Client: Which surface of the target, a DsrE/DsrF-like family protein from Nitrospirota, does my 78-residue minibinder cover?

Target: MATSIVLVIREDPRTTHRPVEALRIALGLAAGENPITVVLLGAAGQLLAEETDDIVDVEILEKYLPSFEQLEIPFLLVLPEGATPDLQEGFQVTFGSVEQVQAAIAQADRVLVF

Starting binder: HHHFLLSPEDFLSIFEAFKDLSPEDLIAFVRVMLAFDDEEAAEFALSLIRAIAEHKGSPEYEEAYREASREFEEHFGR

Modelled complex:
Amino acid sequence: MATSIVLVIREDPRTTHRPVEALRIALGLAAGENPITVVLLGAAGQLLAEETDDIVDVEILEKYLPSFEQLEIPFLLVLPEGATPDLQEGFQVTFGSVEQVQAAIAQADRVLVF
Amino acid sequence: HHHFLLSPEDFLSIFEAFKDLSPEDLIAFVRVMLAFDDEEAAEFALSLIRAIAEHKGSPEYEEAYREASREFEEHFGR
């Protein structure tokens, strides 16, 4: 039976390597038959921004992101109220609430937090 | 330099999330890292699979670790 996974990223990818590190792990998990949802909280939404020049490990991020689009890996973004970031097109993105994140976590077989 | 620097706490958290994945899923995880030439992530993946195989104590997981190790060594020219 497939293992559902929620991976939560909450740190700012412009100040730390951990968000890009989390995406590398997420894609590895997606190679199996494991449905995975990536939750991006606050500044973590910058991983999908049109402007990525300031992202730590941006070179690796750029190598990995096309696969997230190709595999249609869902992103659930929870941004500050009123935030409308300029995001790259092509990704499967849902803008949501803390309550939707809590529901996703509760339904998942495994949860990772970065 | 590509950062892949996990604390022991992070490793244990990921171990707990991965320990029940099939041997096939664990090999696939390593193969993704190899496909991206991501040596540091592949080294992490091998350490994780080794720990899981030791935890499970089963031949199938031990073989998965050996297979993943062979692919890693082949890919990076060891």

Consultant: Mainly the target helix carrying H17, E21, R24, I25 and L29. On one side lie loop residue D57 and a helix bearing I60, K63 and Y64; on the other, strands bearing I5, R110 and L112. Every structure and binding effect we discuss is computed, not measured. Each step mutates the binder and is compared with the parent, the best design so far.

Client: Up, down, or flat: predicted binding after D25R and F36Y?

Consultant: Down. Both sit in the binder's second helix. R25 trades a hydrogen bond to target N34 for one to the G32 backbone and a salt bridge with E33. Y36 keeps the old ring's contacts with target L27, K63 and Y64, and its hydroxyl reaches S67. However, binder A17 loses target L112, and binder F18 loses I25. The new polar bonds may not repay that lost packing, and we drop the pair.

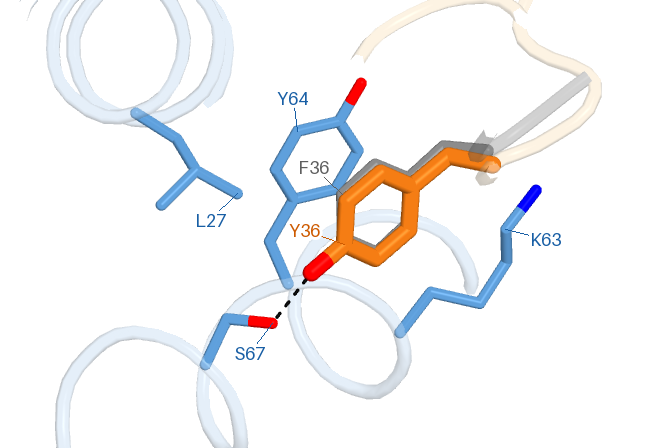
F36Y beside target L27, K63, Y64 and S67, with the old side chain gray, the new one orange and target residues blue. In every panel, a dashed line is a polar contact in that particular model; only those that persist from model to model count as bonds in the text.

Client: Quick sanity check on F18E: gain, loss, or wash?

Consultant: A predicted wash. In the first helix, F18 lies against target I25 and L29, whereas glutamate finds no lasting partner. Binder F15 picks up target I5 and binder L5 picks up H17, which may compensate, although binder D10 loses its salt bridge to R18. The parent stays.

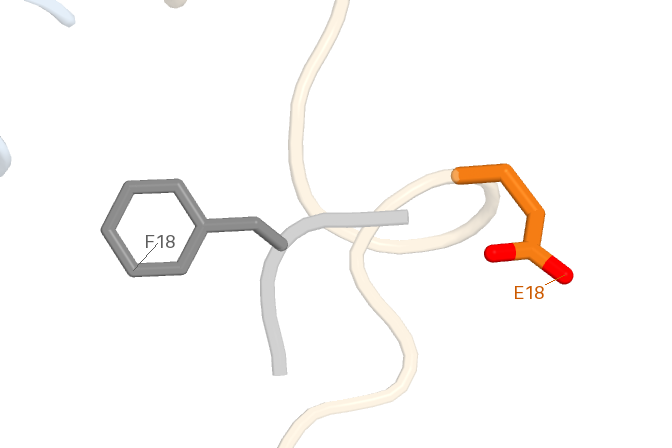
F18E, with the old binder laid onto the new pose and no target residue near enough to be drawn.

Client: Is the A17V, D38R variant expected to keep, gain or lose binding?

Consultant: Likely to lose a great deal. Binder A17 rests against target R110 and L112, while loop residue D38 forms a salt bridge with R24 and a hydrogen bond with Y64. The variant cannot be placed reliably, so its contacts are unknown. Arginine facing target R24 could be repulsive, and valine suits helices poorly, but I cannot separate those effects.

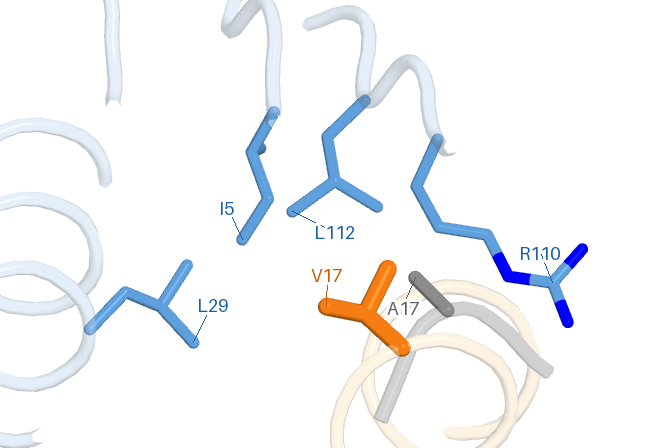
A17V with target I5, L29, R110 and L112.

Client: And predicted binding after L5K and A41Y: up, down, or flat?

Consultant: Far down. In the N-terminal loop, position 5 switches its backbone hydrogen bond from target E21 to H17. In the third helix, A41 only grazes target R24, but tyrosine reaches E21, R24 and I25, hydrogen-bonding to E21. Those are binder F4's partners, and F4 loses R24 and I25. The tyrosine seems to compete for an occupied site.

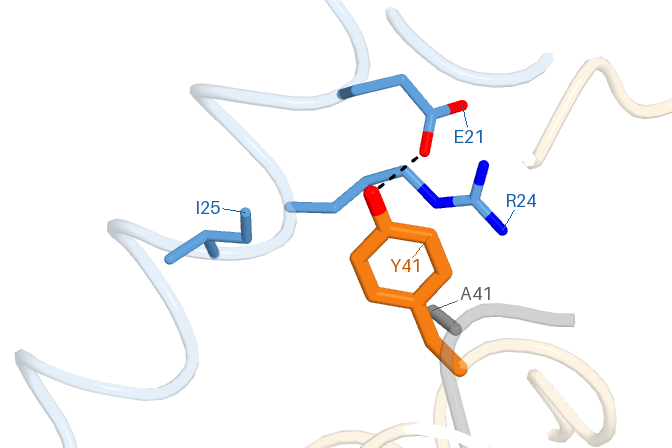
A41Y with target E21, R24 and I25.

Client: A quick check on A17L: gain, loss, or wash?

Consultant: A predicted gain. Leucine keeps alanine's contacts with target R110 and L112 and extends to I5, though the backbone hydrogen bond to R110 goes, as does binder F18's contact with I25. The longer, helix-friendly side chain probably fills hydrophobic space against the strands that alanine leaves empty. A17L enters the parent.

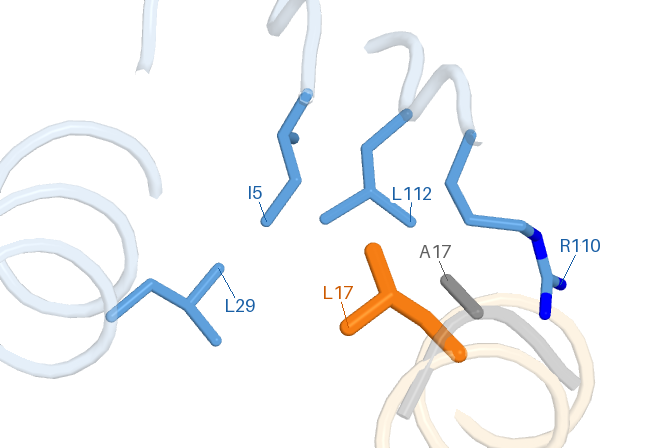
A17L with target I5, L29, R110 and L112.

Client: Should I expect L6F with V32I to keep, gain or lose binding?

Consultant: Likely to lose it. Loop residue 6 extends from target E21 to I25 and F114, and position 32, in the second helix, adds A31 to L27 and G28. Meanwhile, binder F29 loses target L29. The extra bulk may disturb how that helix sits, though neither mutation is isolated. Neither is kept.

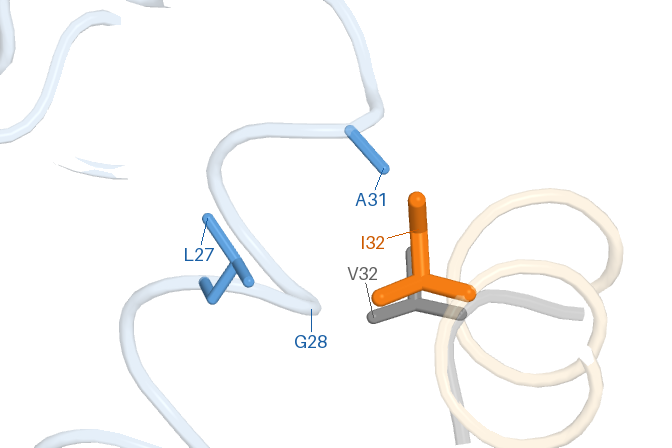
V32I with target L27, G28 and A31.

Client: Up, down, or flat in the predictions for F36W?

Consultant: Sharply down. Phenylalanine lies among target L27, K63 and Y64. Tryptophan keeps the last two and makes a backbone hydrogen bond to K63, but loses L27, and nearby binder D38 loses I60. I infer that the double ring is too large to settle into this hollow.

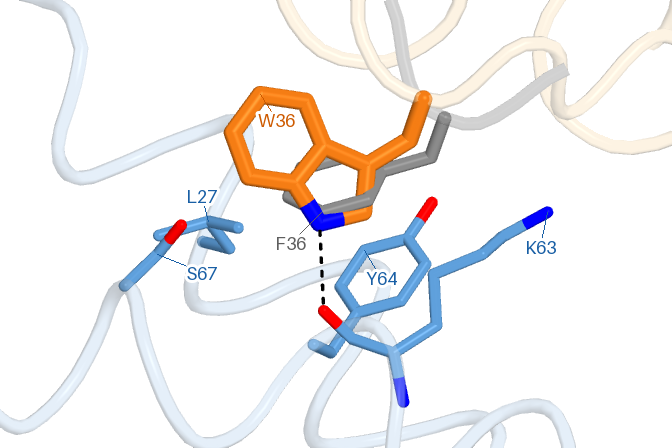
F36W with target L27, K63, Y64 and S67.

Client: What about L5H plus V32A: gain, loss, or wash?

Consultant: A wash, as modelled. H5 preserves the backbone hydrogen bonds to target H17 and E21, which need no particular side chain. A32 gives up valine's packing against target L27 and G28, only brushing G28 and A31. New contacts, including binder M33 with target Y64, might offset that. We keep the parent.

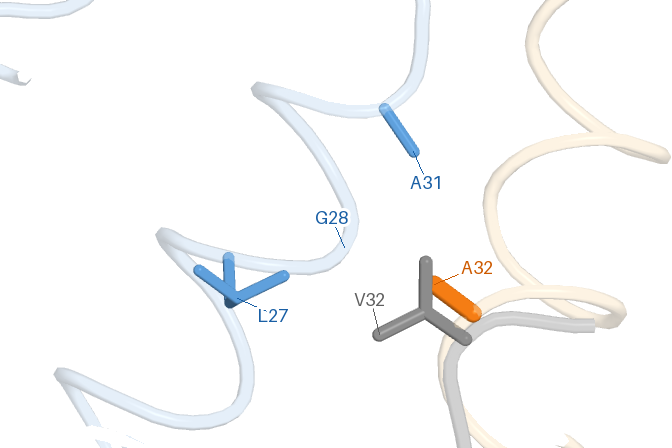
V32A with target L27, G28 and A31.

Client: I'd like to know whether F4M with F36D is expected to keep, gain or lose binding.

Consultant: Likely to lose it heavily. Binder F4 covers target E21, R24 and I25, and binder F36 covers L27, K63 and Y64. With both rings gone, no dependable bound arrangement emerges. Burying aspartate near target L27 would plausibly be costly, but methionine may share the blame.

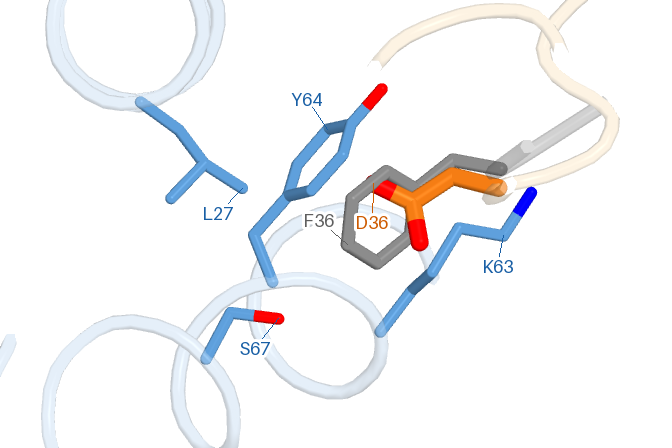
F36D with target L27, K63, Y64 and S67.

Client: Predicted binding after H2Y and F29W: up, down, or flat?

Consultant: Well down. Near the N-terminus, Y2 touches target D57 and I60 just as histidine does. The visible change is in the second helix, where F29 spans target I25, G28 and L29 but W29 retains only G28. Binder V32 also loses G28. Glycine lets a partner approach closely, and tryptophan may wedge the helices apart, though it is not tried alone.

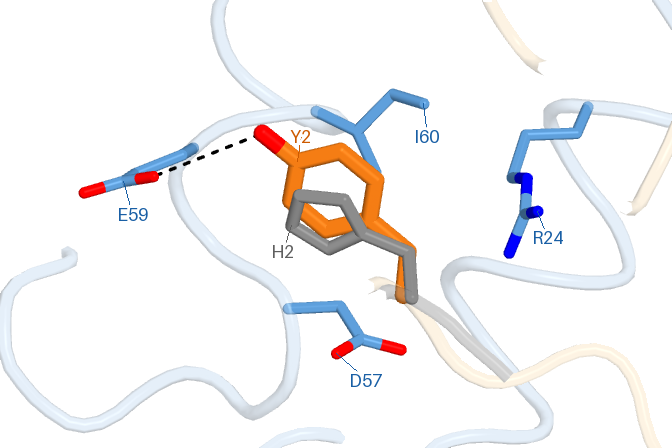
H2Y with target R24, D57, E59 and I60.

Client: Sanity check on F18H and D25E: gain, loss, or wash?

Consultant: A large predicted loss. H18 still meets target L29, as phenylalanine does. E25 settles against target G32, where aspartate in this parent only skims G32, E33 and N34. Binder L17 also gains target L29. These modest shifts do not explain the drop.

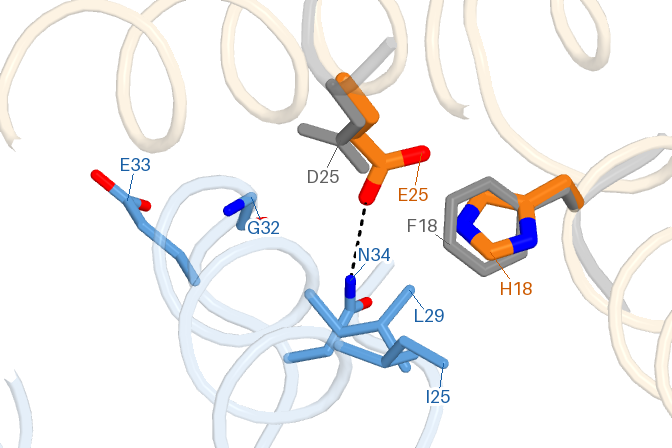
D25E and F18H with target I25, L29, G32, E33 and N34.

Client: Is F18Y alone expected to keep, gain or lose binding?

Consultant: Likely to lose much of it. Tyrosine still touches target L29, and binder L17 gains that contact while binder F29 loses it. The added hydroxyl may unsettle the packing there. Polarity alone is an incomplete explanation, since glutamate is tolerated at this position in the starting design, before A17L.

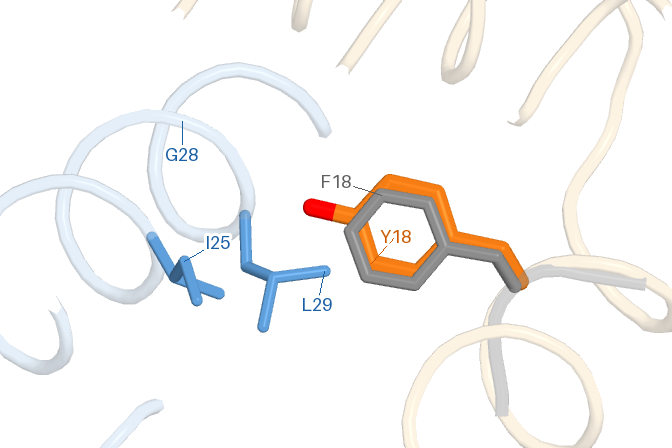
F18Y with target I25, G28 and L29.

Client: Up, down, or flat: computed binding after L5H and E40L?

Consultant: Up. H5 keeps the backbone hydrogen bonds to target H17 and E21. In the third helix, E40 has no persistent partner, and leucine only just reaches target R24. The contacts say little about why this helps. L5H also appears in the earlier wash, but with another companion, so neither mutation earns sole credit. Both join the parent.

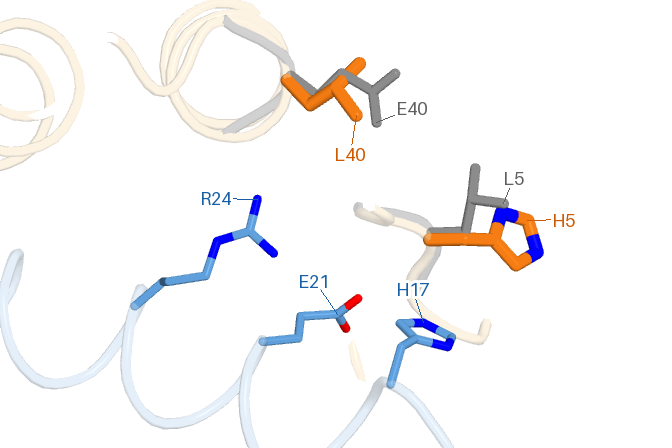
L5H and E40L with target H17, E21 and R24.

Client: Now E16R with F18M: gain, loss, or wash?

Consultant: A predicted gain. In the first helix, E16 grazes target R110, while arginine holds no stable contact. M18 keeps phenylalanine's contact with target L29, and binder H5 loses its backbone bond to H17. Flexible methionine might fit beside binder L17 more easily than a ring, but the contacts do not establish that, and R16 may contribute. Both carry forward.

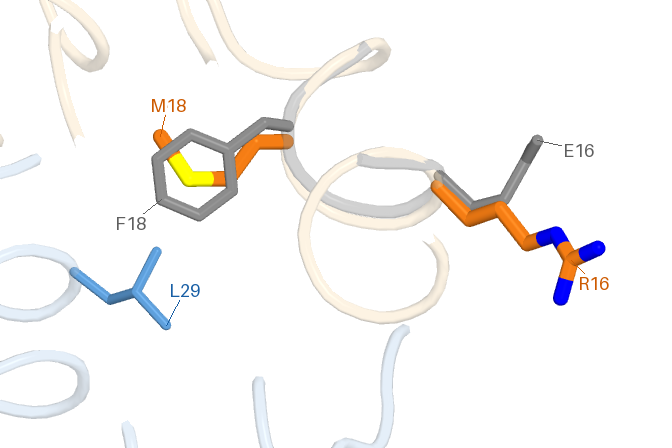
F18M and E16R with target L29.

Client: Would you expect I14M to keep, gain or lose binding?

Consultant: Likely to keep it. This first-helix isoleucine touches target L112, and methionine holds that contact while also reaching I25. Either hydrophobic side chain seems adequate here, and the extra reach brings no clear benefit, so I14 remains.

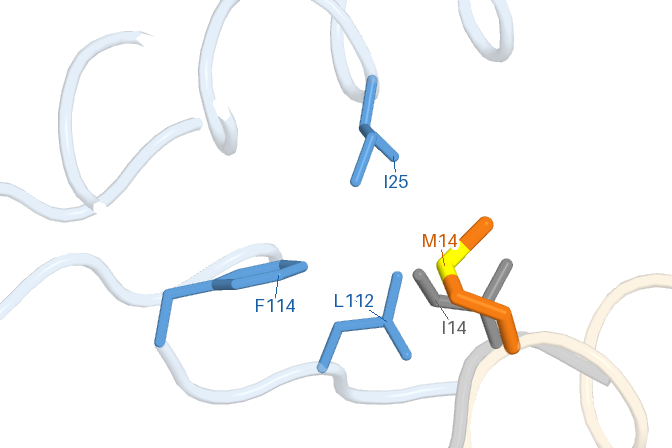
I14M with target I25, L112 and F114.

Client: After M18L and D20S, is predicted binding up, down, or flat?

Consultant: Down. Leucine has only a glancing contact with target L29, where methionine sits snugly. At position 20, also in the first helix, neutral serine gives up the salt bridge to target R110. Binder H5 and F36 gain backbone bonds and binder L17 reaches L29, apparently without making up for it. Either mutation could be responsible.

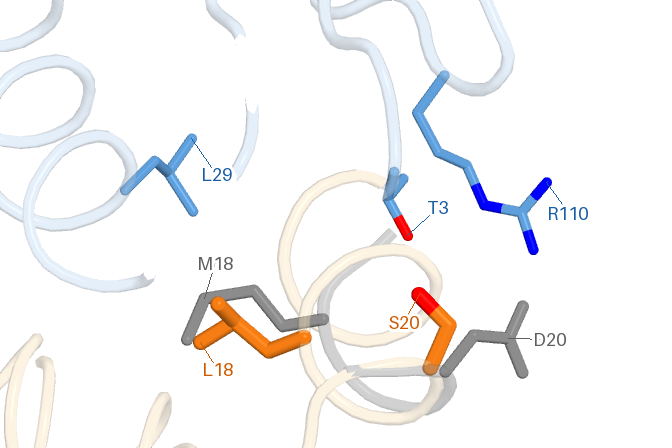
D20S and M18L with target T3, L29 and R110.

Client: Quick check on L6F plus F36L: gain, loss, or wash?

Consultant: A modelled wash. L36 keeps target Y64 and a backbone bond to K63, but loses the packing with L27 and K63. F6 turns a faint contact with target E21 into coverage of E21, I25 and F114, while binder F4 loses E21 and I25. Binder I14, L17 and F44 gain hydrophobic contacts, so the packing seems to be redistributed at little net cost. The parent is unchanged.

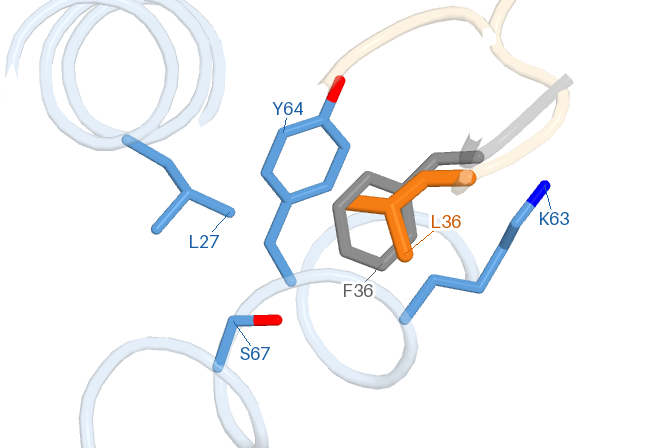
F36L with target L27, K63, Y64 and S67.

Client: Tell me whether F4Y with F36G is expected to keep, gain or lose binding.

Consultant: Likely to lose it, by a wide margin. Y4 fails to hold phenylalanine's place against target E21, R24 and I25. G36 makes a backbone bond to K63 but has no side chain to fill the hollow. Binder H2 also loses target I60, and binder H3 loses its backbone bonds to R24 and D57. The N-terminal loop appears to come loose, though I cannot assign that to one mutation.

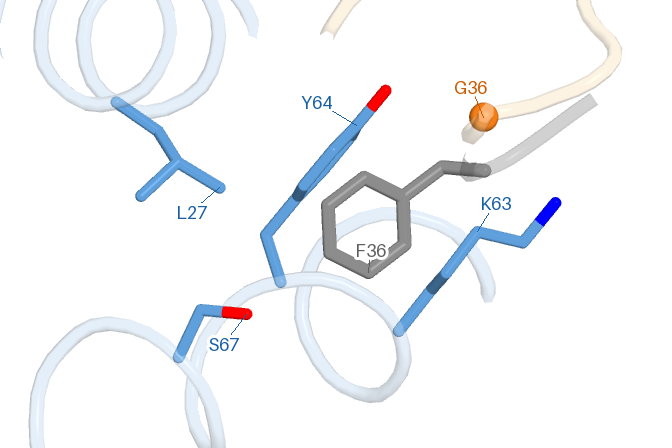
F36G with target L27, K63, Y64 and S67.

Client: Up, down, or flat: predicted binding after L21I and L40F?

Consultant: Down. In the loop after the first helix, I21 is as marginal to target L29 and N34 as leucine is. F40 loses leucine's slight contact with target R24. Further away, binder H3 loses its contact with H17 and its hydrogen bonds to D57, which suggests an indirect disturbance of the N-terminal loop. Neither mutation is kept.

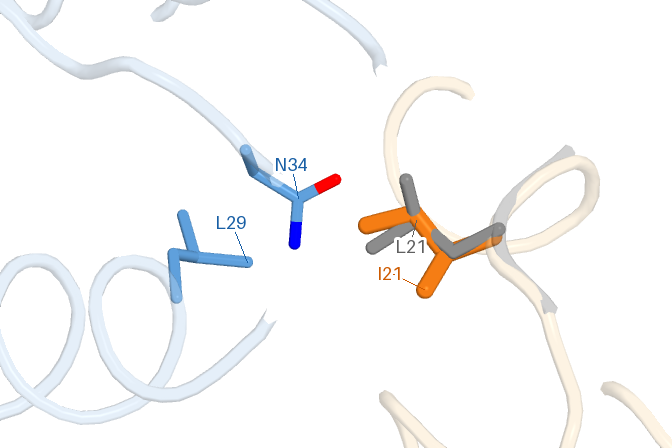
L21I with target L29 and N34.

Client: Which design comes out best overall?

Consultant: The one carrying L5H, E16R, A17L, F18M and E40L. It is predicted to bind far better than the start, with a confidently modelled interface.

Final binder: HHHFHLSPEDFLSIFRLMKDLSPEDLIAFVRVMLAFDDELAAEFALSLIRAIAEHKGSPEYEEAYREASREFEEHFGR

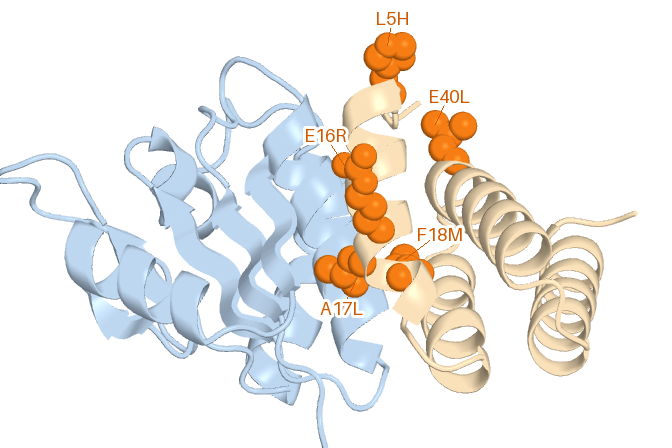
The whole final complex, with the target pale blue, the binder pale orange and side chains that differ from the start as orange spheres.

Client: So what does this target want from a binder?

Consultant: The predictions favor hydrophobic side chains of the right size. Binder L17 reaches target I5, R110 and L112, and is the only improvement isolated to one mutation. Beside it, isoleucine or methionine serves at 14, and M18 meets target L29. They also favor keeping binder F4 over target E21, R24 and I25, F29 over I25, G28 and L29, and F36 among L27, K63 and Y64, although leucine is tolerated at 36 alongside L6F.

Around that packing, the best design retains binder acids facing target arginines: D10 with R18, D20 with R110 and D38 with R24. Binder H3 hydrogen-bonds to target R24 and D57, and the H5 backbone to E21.

The clearest things to avoid are tryptophan at 36 and, with L17 present, tyrosine at 18. Paired mutations also caution against tryptophan at 29, aspartate or glycine at 36, reversing the charge at 38, and crowding F4 from position 41. An added contact often comes with the loss of an existing one, so the predictions favor filling vacant space while leaving the established packing in place.